Client: My target is dihydroneopterin aldolase from Campylobacterota, an enzyme of folate synthesis. The site spans helices, strands and loops, mixing hydrophobic and charged side chains.

The target sequence: MKIHIEQLSFEAIIGLLDFERHTPQRVVVDIEAKYSYKNKSFINYAELSTLIKKLITEQKFKLLEEALLALEEIIKEHYPTIERLKIKIAKPDILSDCTVALSKEWNYQLS

My starting minibinder: NEFERDLQHLFDLLDAEQQRASARYRDHLRRQGVGEEEVRRLAEAKDKELAEIFAEARERIKVTHARKVAETLAARRQQNQ

Predicted starting complex, target first:
């Protein structure tokens, strides 16, 4: 089973520059998760979206890499049936001519 | 190996973020009306600060990655026994 959260958009304090520590920036998160249906347990999309927004808005990360890694950790902890997880975090407004984004995929299946 | 490629990918992400932070800082100064000579001088000092910050971030990620690799390999050994 796959879940997609696309273009989850919210404002957060994120970035290491002094002017970034006090001015909210738009953050866009995309999630793709493959998970097991073996016990008929569904991932609640609203719950996952709230978890993502809460973590990023409360932690006020300075580095996108740290946000990415922290998000993976809390999602896997709350949804241990996830077998593959892909996260993309973007700050679309920080450069005038492009969107800045980081993405990473984790595979939890033992090979 | 897959663990080395994963760590290199994380380092590549940090390098890109360092470059973008530097570019964002210069853009910020220009929008405040700072002249190009002063932008260059201030950005040079900021880039030294960023290099230290990102060197520390690389070390933190390297340590965390090594721990996760060790845990993964330990789990694989128990699975195969």
């Amino acid at each position: 089973m796959k879940i997609h959260i696309e273009q989850l958009s919210f404002e957060a304090i994120i970035g290491l520059l002094d002017f970034e520590r006090h001015t909210p920036q738009r953050v866009v998160v995309d999630i793709e998760a493959k998970y097991s249906y073996k016990n008929k347990s569904f991932i609640n999309y609203a719950e996952l979206s709230t978890l993502i927004k809460k973590l990023i808005t409360e932690q006020k990360f300075k580095l996108l890499e740290e946000a990415l890694l922290a998000l993976e950790e809390i999602i896997k902890e709350h949804y241990p049936t996830i077998e593959r997880l892909k996260i993309k975090i973007a700050k679309p407004d920080i450069l005038s001519d492009c969107t800045v984004a980081l993405s990473k995929e984790w595979n939890y299946q033992l090979s | 190996n897959e663990f080395e490629r994963d760590l290199q990918h994380l380092f590549d992400l940090l390098d890109a973020e360092q470059q973008r932070a530097s570019a964002r800082y210069r853009d910020h100064l220009r929008r405040q009306g700072v002249g190009e000579e002063e932008v260059r001088r201030l950005a040079e000092a900021k880039d030294k600060e960023l290099a230290e910050i990102f060197a520390e971030a690389r070390e933190r990620i390297k340590v965390t990655h090594a721990r996760k690799v060790a845990e993964t390999l330990a789990a694989r050994r128990q699975q195969n026994q």

Consultant: All structures and outcomes here come from computation, with nothing measured. We compare each variant with the baseline, the best design so far.

Client: The binder's Glu17 touches target Leu63, Leu64 and Glu65, and hydrogen-bonds to the Leu64 backbone. Would you expect E17D to loosen the binder's hold?

Consultant: No, the predicted hold tightens, and this becomes the baseline. Asp17 keeps only the Glu65 contact, still acid beside acid, and binder Leu50 leaves target Leu16. These losses don't explain the gain.

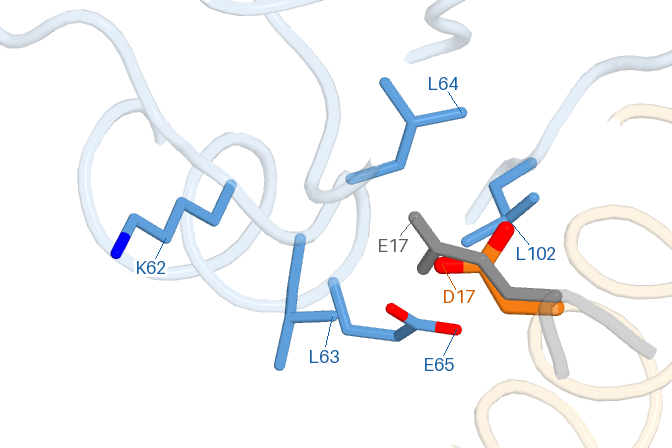
E17D, with the old side chain gray, the new one orange, and target residues including Leu63, Leu64 and Glu65 blue. Only one of the repeated predictions is pictured each time, with dashes for its possible hydrogen bonds; the description keeps to bonds found in a majority of the models.

Client: Binder Arg20 rests on target Val100. Does R20N strengthen or weaken the complex?

Consultant: Neither, by prediction, so Arg20 stays. Asn20 hardly reaches Val100, while binder Leu50 regains target Leu16. Arginine may contribute little here.

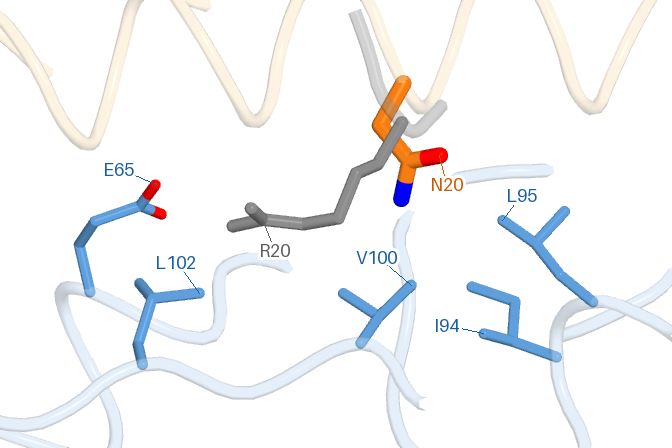
R20N near target Ile94, Val100 and Leu102.

Client: At that same Val100 contact, does binding survive R20I intact?

Consultant: Yes, predicted binding improves, and R20I joins E17D in the baseline. Ile20 sits against Val100, probably suiting this hydrophobic strand residue better than a charged or polar side chain does. Binder Asp17 also gains a hydrogen bond to the target's Leu64 backbone and a contact with Leu102, and binder Leu50 meets target Leu16.

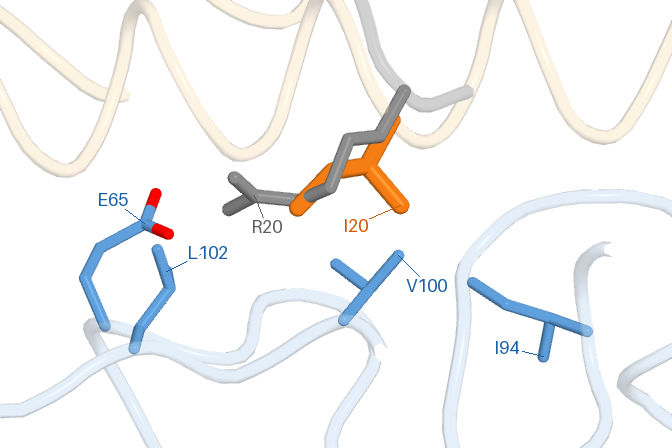
R20I near target Ile94, Val100 and Leu102.

Client: Binder Gln79 touches target Leu110. Is Q79Y better, worse or the same as the baseline?

Consultant: About the same in the predictions, so it isn't kept. Tyr79 reaches target Ser111 as well, but extra contact at the chain's end seems worth little.

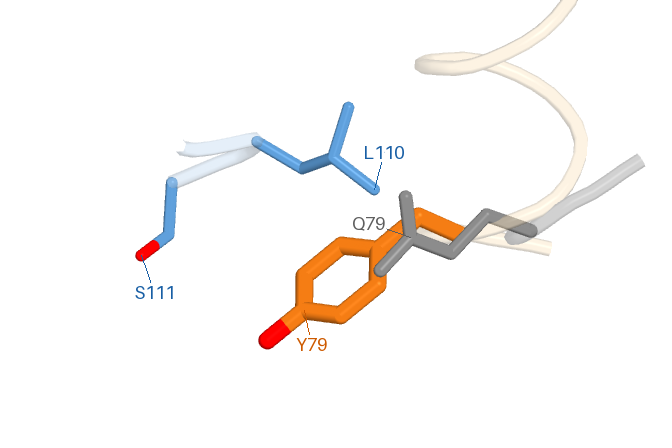
Q79Y beside target Leu110 and Ser111.

Client: Binder Asp6 forms a salt bridge with target Lys104. Does D6N impair binding?

Consultant: Yes, predicted binding suffers. Asn6 hydrogen-bonds to Lys104, but a neutral amide probably can't replace the charge pairing. Binder Ile61 and Gln79 also lose target Leu69 and Leu110, respectively.

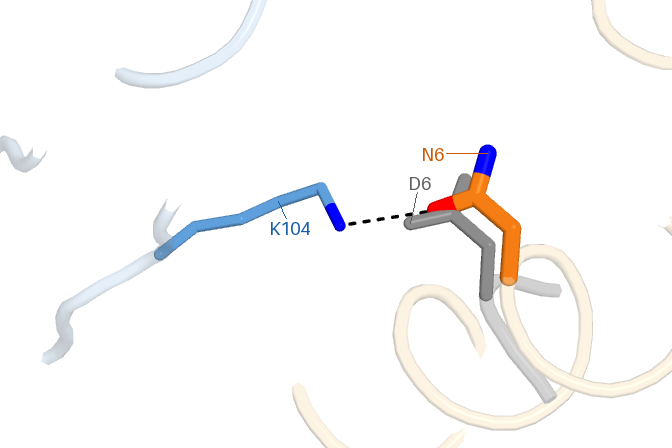
D6N beside target Lys104.

Client: Rate D6T, at the same salt bridge: helps, hurts or neutral?

Consultant: It hurts computed binding, so Asp6 stays. Thr6 only grazes Lys104, and binder Gln79 loses target Leu110. Both neutral replacements fall short, suggesting that the negative charge matters.

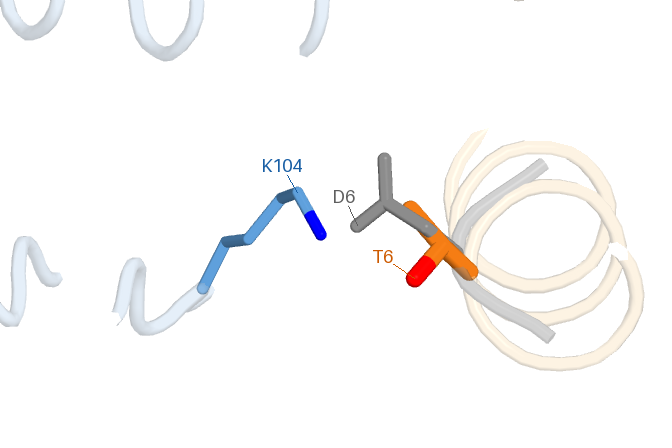
D6T beside target Lys104.

Client: Binder Asp17 now hydrogen-bonds to the target's Leu64 backbone and touches Leu64 and Leu102, close to Glu65. Would you expect D17R to loosen the hold?

Consultant: Yes, the predicted hold loosens greatly. The binder can't be placed reliably, so there are no contacts to interpret. A positive charge near Glu65 looks attractive, but arginine may be too bulky, and its side chain cannot accept a hydrogen bond from a backbone amide.

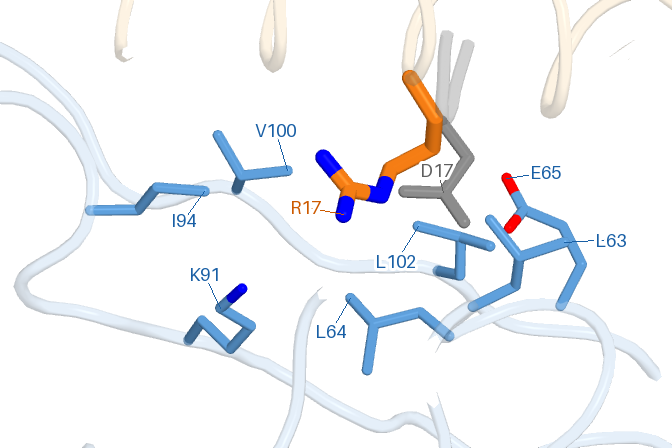
D17R with target Leu64, Glu65 and Leu102.

Client: Binder His28 lies against target Phe19. Does H28L strengthen or weaken the complex?

Consultant: It weakens the modelled complex. Leu28 still touches Phe19, so the contacts leave this unexplained. Perhaps histidine's flat ring fits the aromatic partner better.

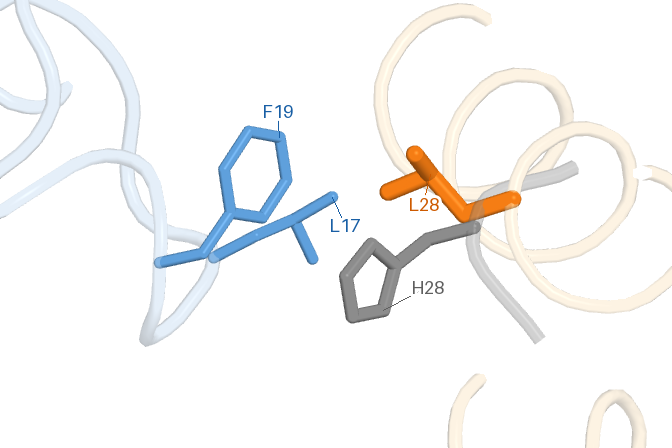
H28L near target Leu17 and Phe19.

Client: Binder Ala21 just brushes target Leu17. Does binding survive A21L intact?

Consultant: No, it is predicted to weaken. Leu21 contacts target Leu16 and Leu17, but binder Phe54 loses Leu16. The added bulk may displace packing that was already useful.

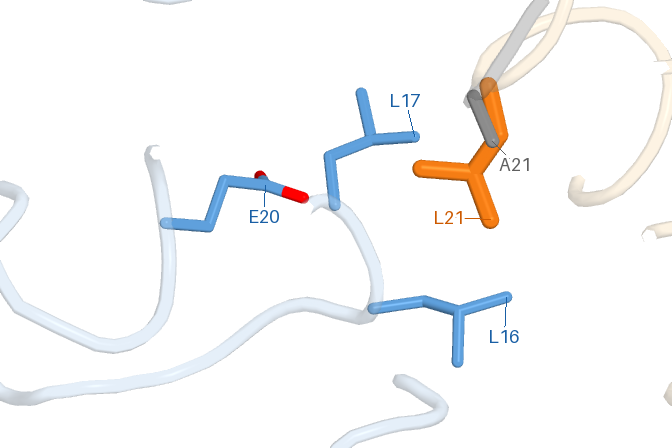
A21L near target Leu16 and Leu17.

Client: Binder Arg60 makes a salt bridge with target Glu66. Is the R60P variant better, worse or the same?

Consultant: Much the same by prediction, and the baseline stands. Pro60 has no lasting target contact; binder Ile20 gains target Leu102, while binder Ile61 loses target Leu69. The bridge appears dispensable, though proline is generally risky within a helix.

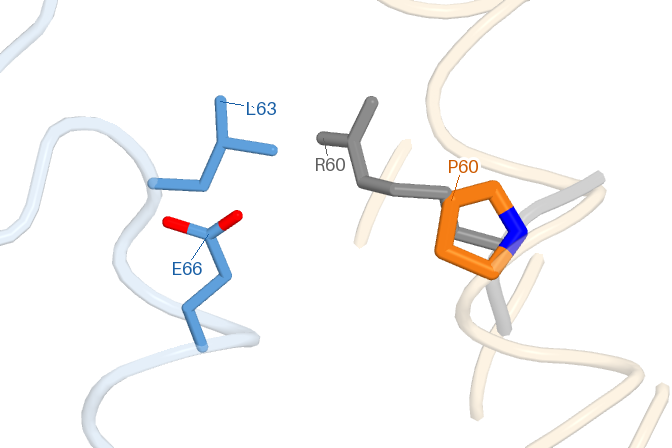
R60P near target Leu63 and Glu66.

Client: Binder Arg24 touches target Leu17, Phe19 and Ile94, with a salt bridge to Glu20 and a hydrogen bond to Gln25. Does R24W impair binding?

Consultant: Yes, computed binding is impaired. Trp24 keeps the hydrophobic contacts but neither polar link. Binder Ala21 gains target Leu17, while binder Tyr25, His28 and Leu50 lose target Leu17, Phe19 and Leu16, respectively. Arginine likely fits because it offers both a hydrocarbon stem and a charged tip.

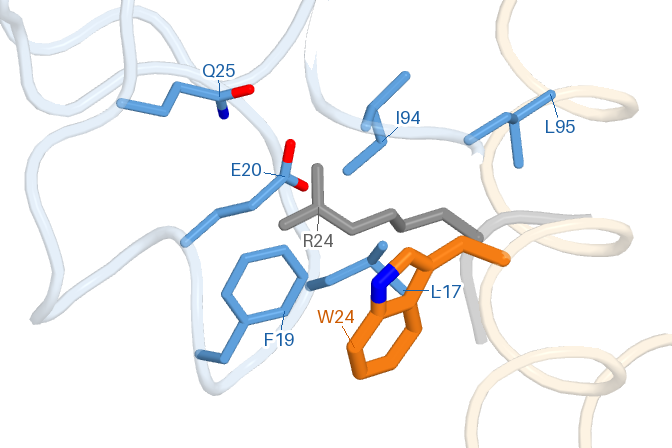
R24W among target Leu17, Phe19, Glu20, Gln25 and Ile94.

Client: Binder Leu14 leans on target Glu65. Does L14R help, hurt or make no difference?

Consultant: It is predicted to be about neutral and isn't adopted. Arg14 touches Glu65 without forming a salt bridge, and binder Ile61 loses target Leu69. A nearby opposite charge apparently isn't enough.

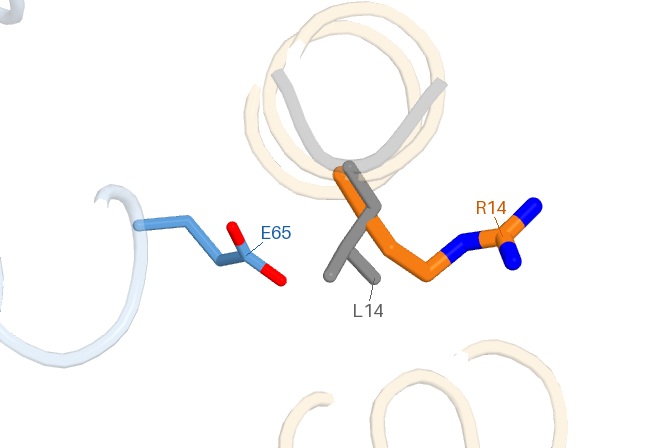
L14R beside target Glu65.

Client: Back to binder Asp17, bonded to the target's Leu64 backbone. Would you expect D17H to loosen the hold?

Consultant: Yes, the modelled hold is far looser. His17 touches target Leu63, Leu64 and Glu65, but hydrogen-bonds to Glu65 in place of the Leu64 backbone. Binder Arg67 gains a salt bridge to target Glu73, and binder Leu50 loses target Leu16. With aspartate ahead of glutamate, arginine and histidine, this spot seems to prefer a short acid.

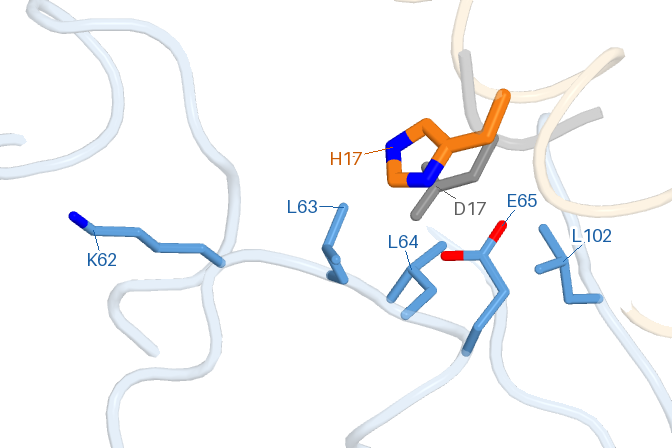
D17H near target Leu63, Leu64 and Glu65.

Client: Binder Asp27 skims target Ile94, Leu95 and Ser96. Does D27S strengthen or weaken the complex?

Consultant: Neither is predicted, so Asp27 remains. Ser27 only grazes Ile94 and Leu95, and binder Ile61 loses target Leu69. The position looks peripheral.

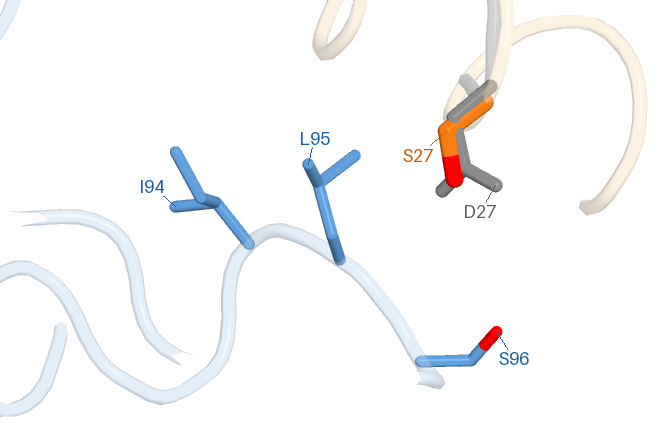
D27S near target Ile94, Leu95 and Ser96.

Client: Binder Leu14 still rests on target Glu65. Does binding survive L14A intact?

Consultant: Yes, and predicted binding improves, making this the baseline. Ala14 keeps the Glu65 contact, while binder Asp17 and Ile61 lose target Leu102 and Leu69, respectively. The contacts don't account for the gain; alanine may simply fit more easily than leucine or arginine.

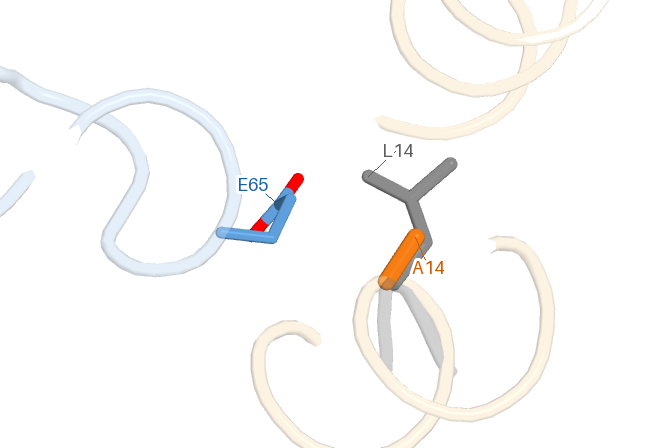
L14A beside target Glu65.

Client: Binder Ala16 scarcely reaches target Leu102. Is A16S better, worse or the same?

Consultant: About the same, as computed, so Ala16 stays. Ser16 is just as marginal against Leu102, and its hydroxyl seems to find no target partner.

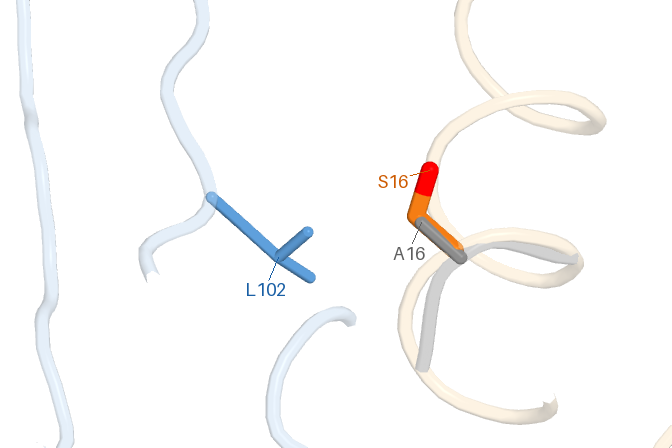
A16S near target Leu102.

Client: Binder Ala57 lightly brushes target Leu63 and Glu65. Does A57H impair binding?

Consultant: No, predicted binding is about unchanged, and the swap isn't kept. His57 contacts target Leu63 and Glu66 and hydrogen-bonds to Glu65. Binder Leu13, Ala16 and Asp17 gain contacts, but Ala14 and Asp17 lose theirs with target Glu65, so the changes may cancel.

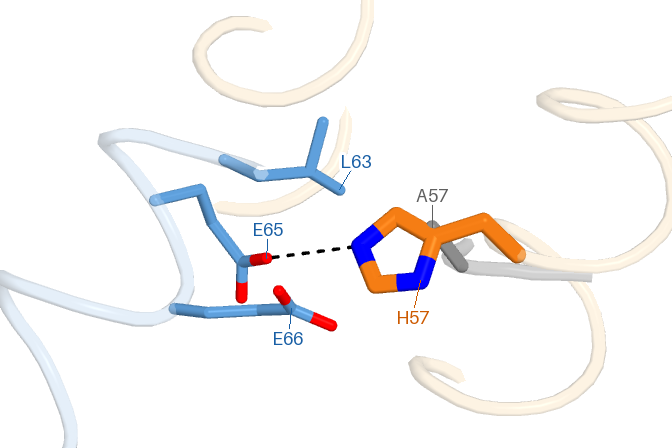
A57H near target Leu63, Glu65 and Glu66.

Client: Binder Ile20 sits on target Val100. Rate I20L: helps, hurts or neutral?

Consultant: Neutral in the predictions, so Ile20 stays. Leu20 touches target Ile94 as well as Val100, and either branched hydrophobic side chain seems to serve.

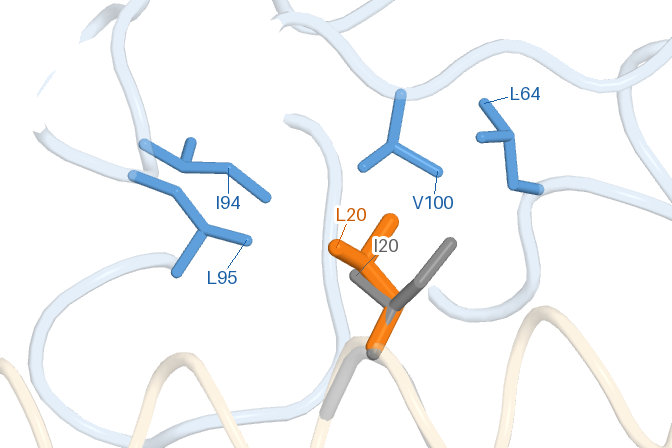
I20L near target Ile94 and Val100.

Client: Which design ranks highest overall?

Consultant: The L14A/E17D/R20I variant, predicted to bind far better than the start, with a confidently modelled interface.

Its sequence: NEFERDLQHLFDLADADQQIASARYRDHLRRQGVGEEEVRRLAEAKDKELAEIFAEARERIKVTHARKVAETLAARRQQNQ

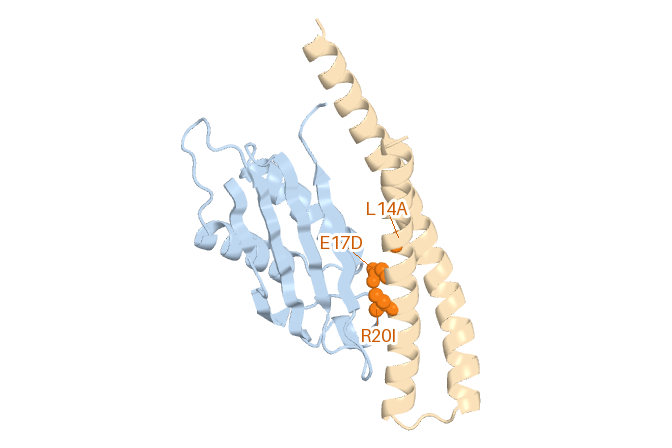
The whole final complex, with the target pale blue, the binder pale orange and the L14A/E17D/R20I side chains as orange spheres.

Client: What does this target want from a binder?

Consultant: The predictions favor an interface carried mainly by the binder's first helix. Position 17 is the most sensitive of those tried, preferring aspartate by the target's Leu64 backbone. Position 20 favors isoleucine or leucine against target Val100, and position 14 a small alanine beside target Glu65. They also favor keeping binder Asp6 paired with target Lys104, His28 against target Phe19, and Arg24 crossing a hydrophobic patch to reach target Glu20 and Gln25.

They argue most strongly against arginine or histidine at binder position 17, and also against neutral residues at 6, leucine at 21 or 28, and tryptophan at 24. The swaps tried at 16, 27, 57, 60 and 79 change little. On this surface, the predictions favor matching each spot's size and chemistry over simply adding contacts.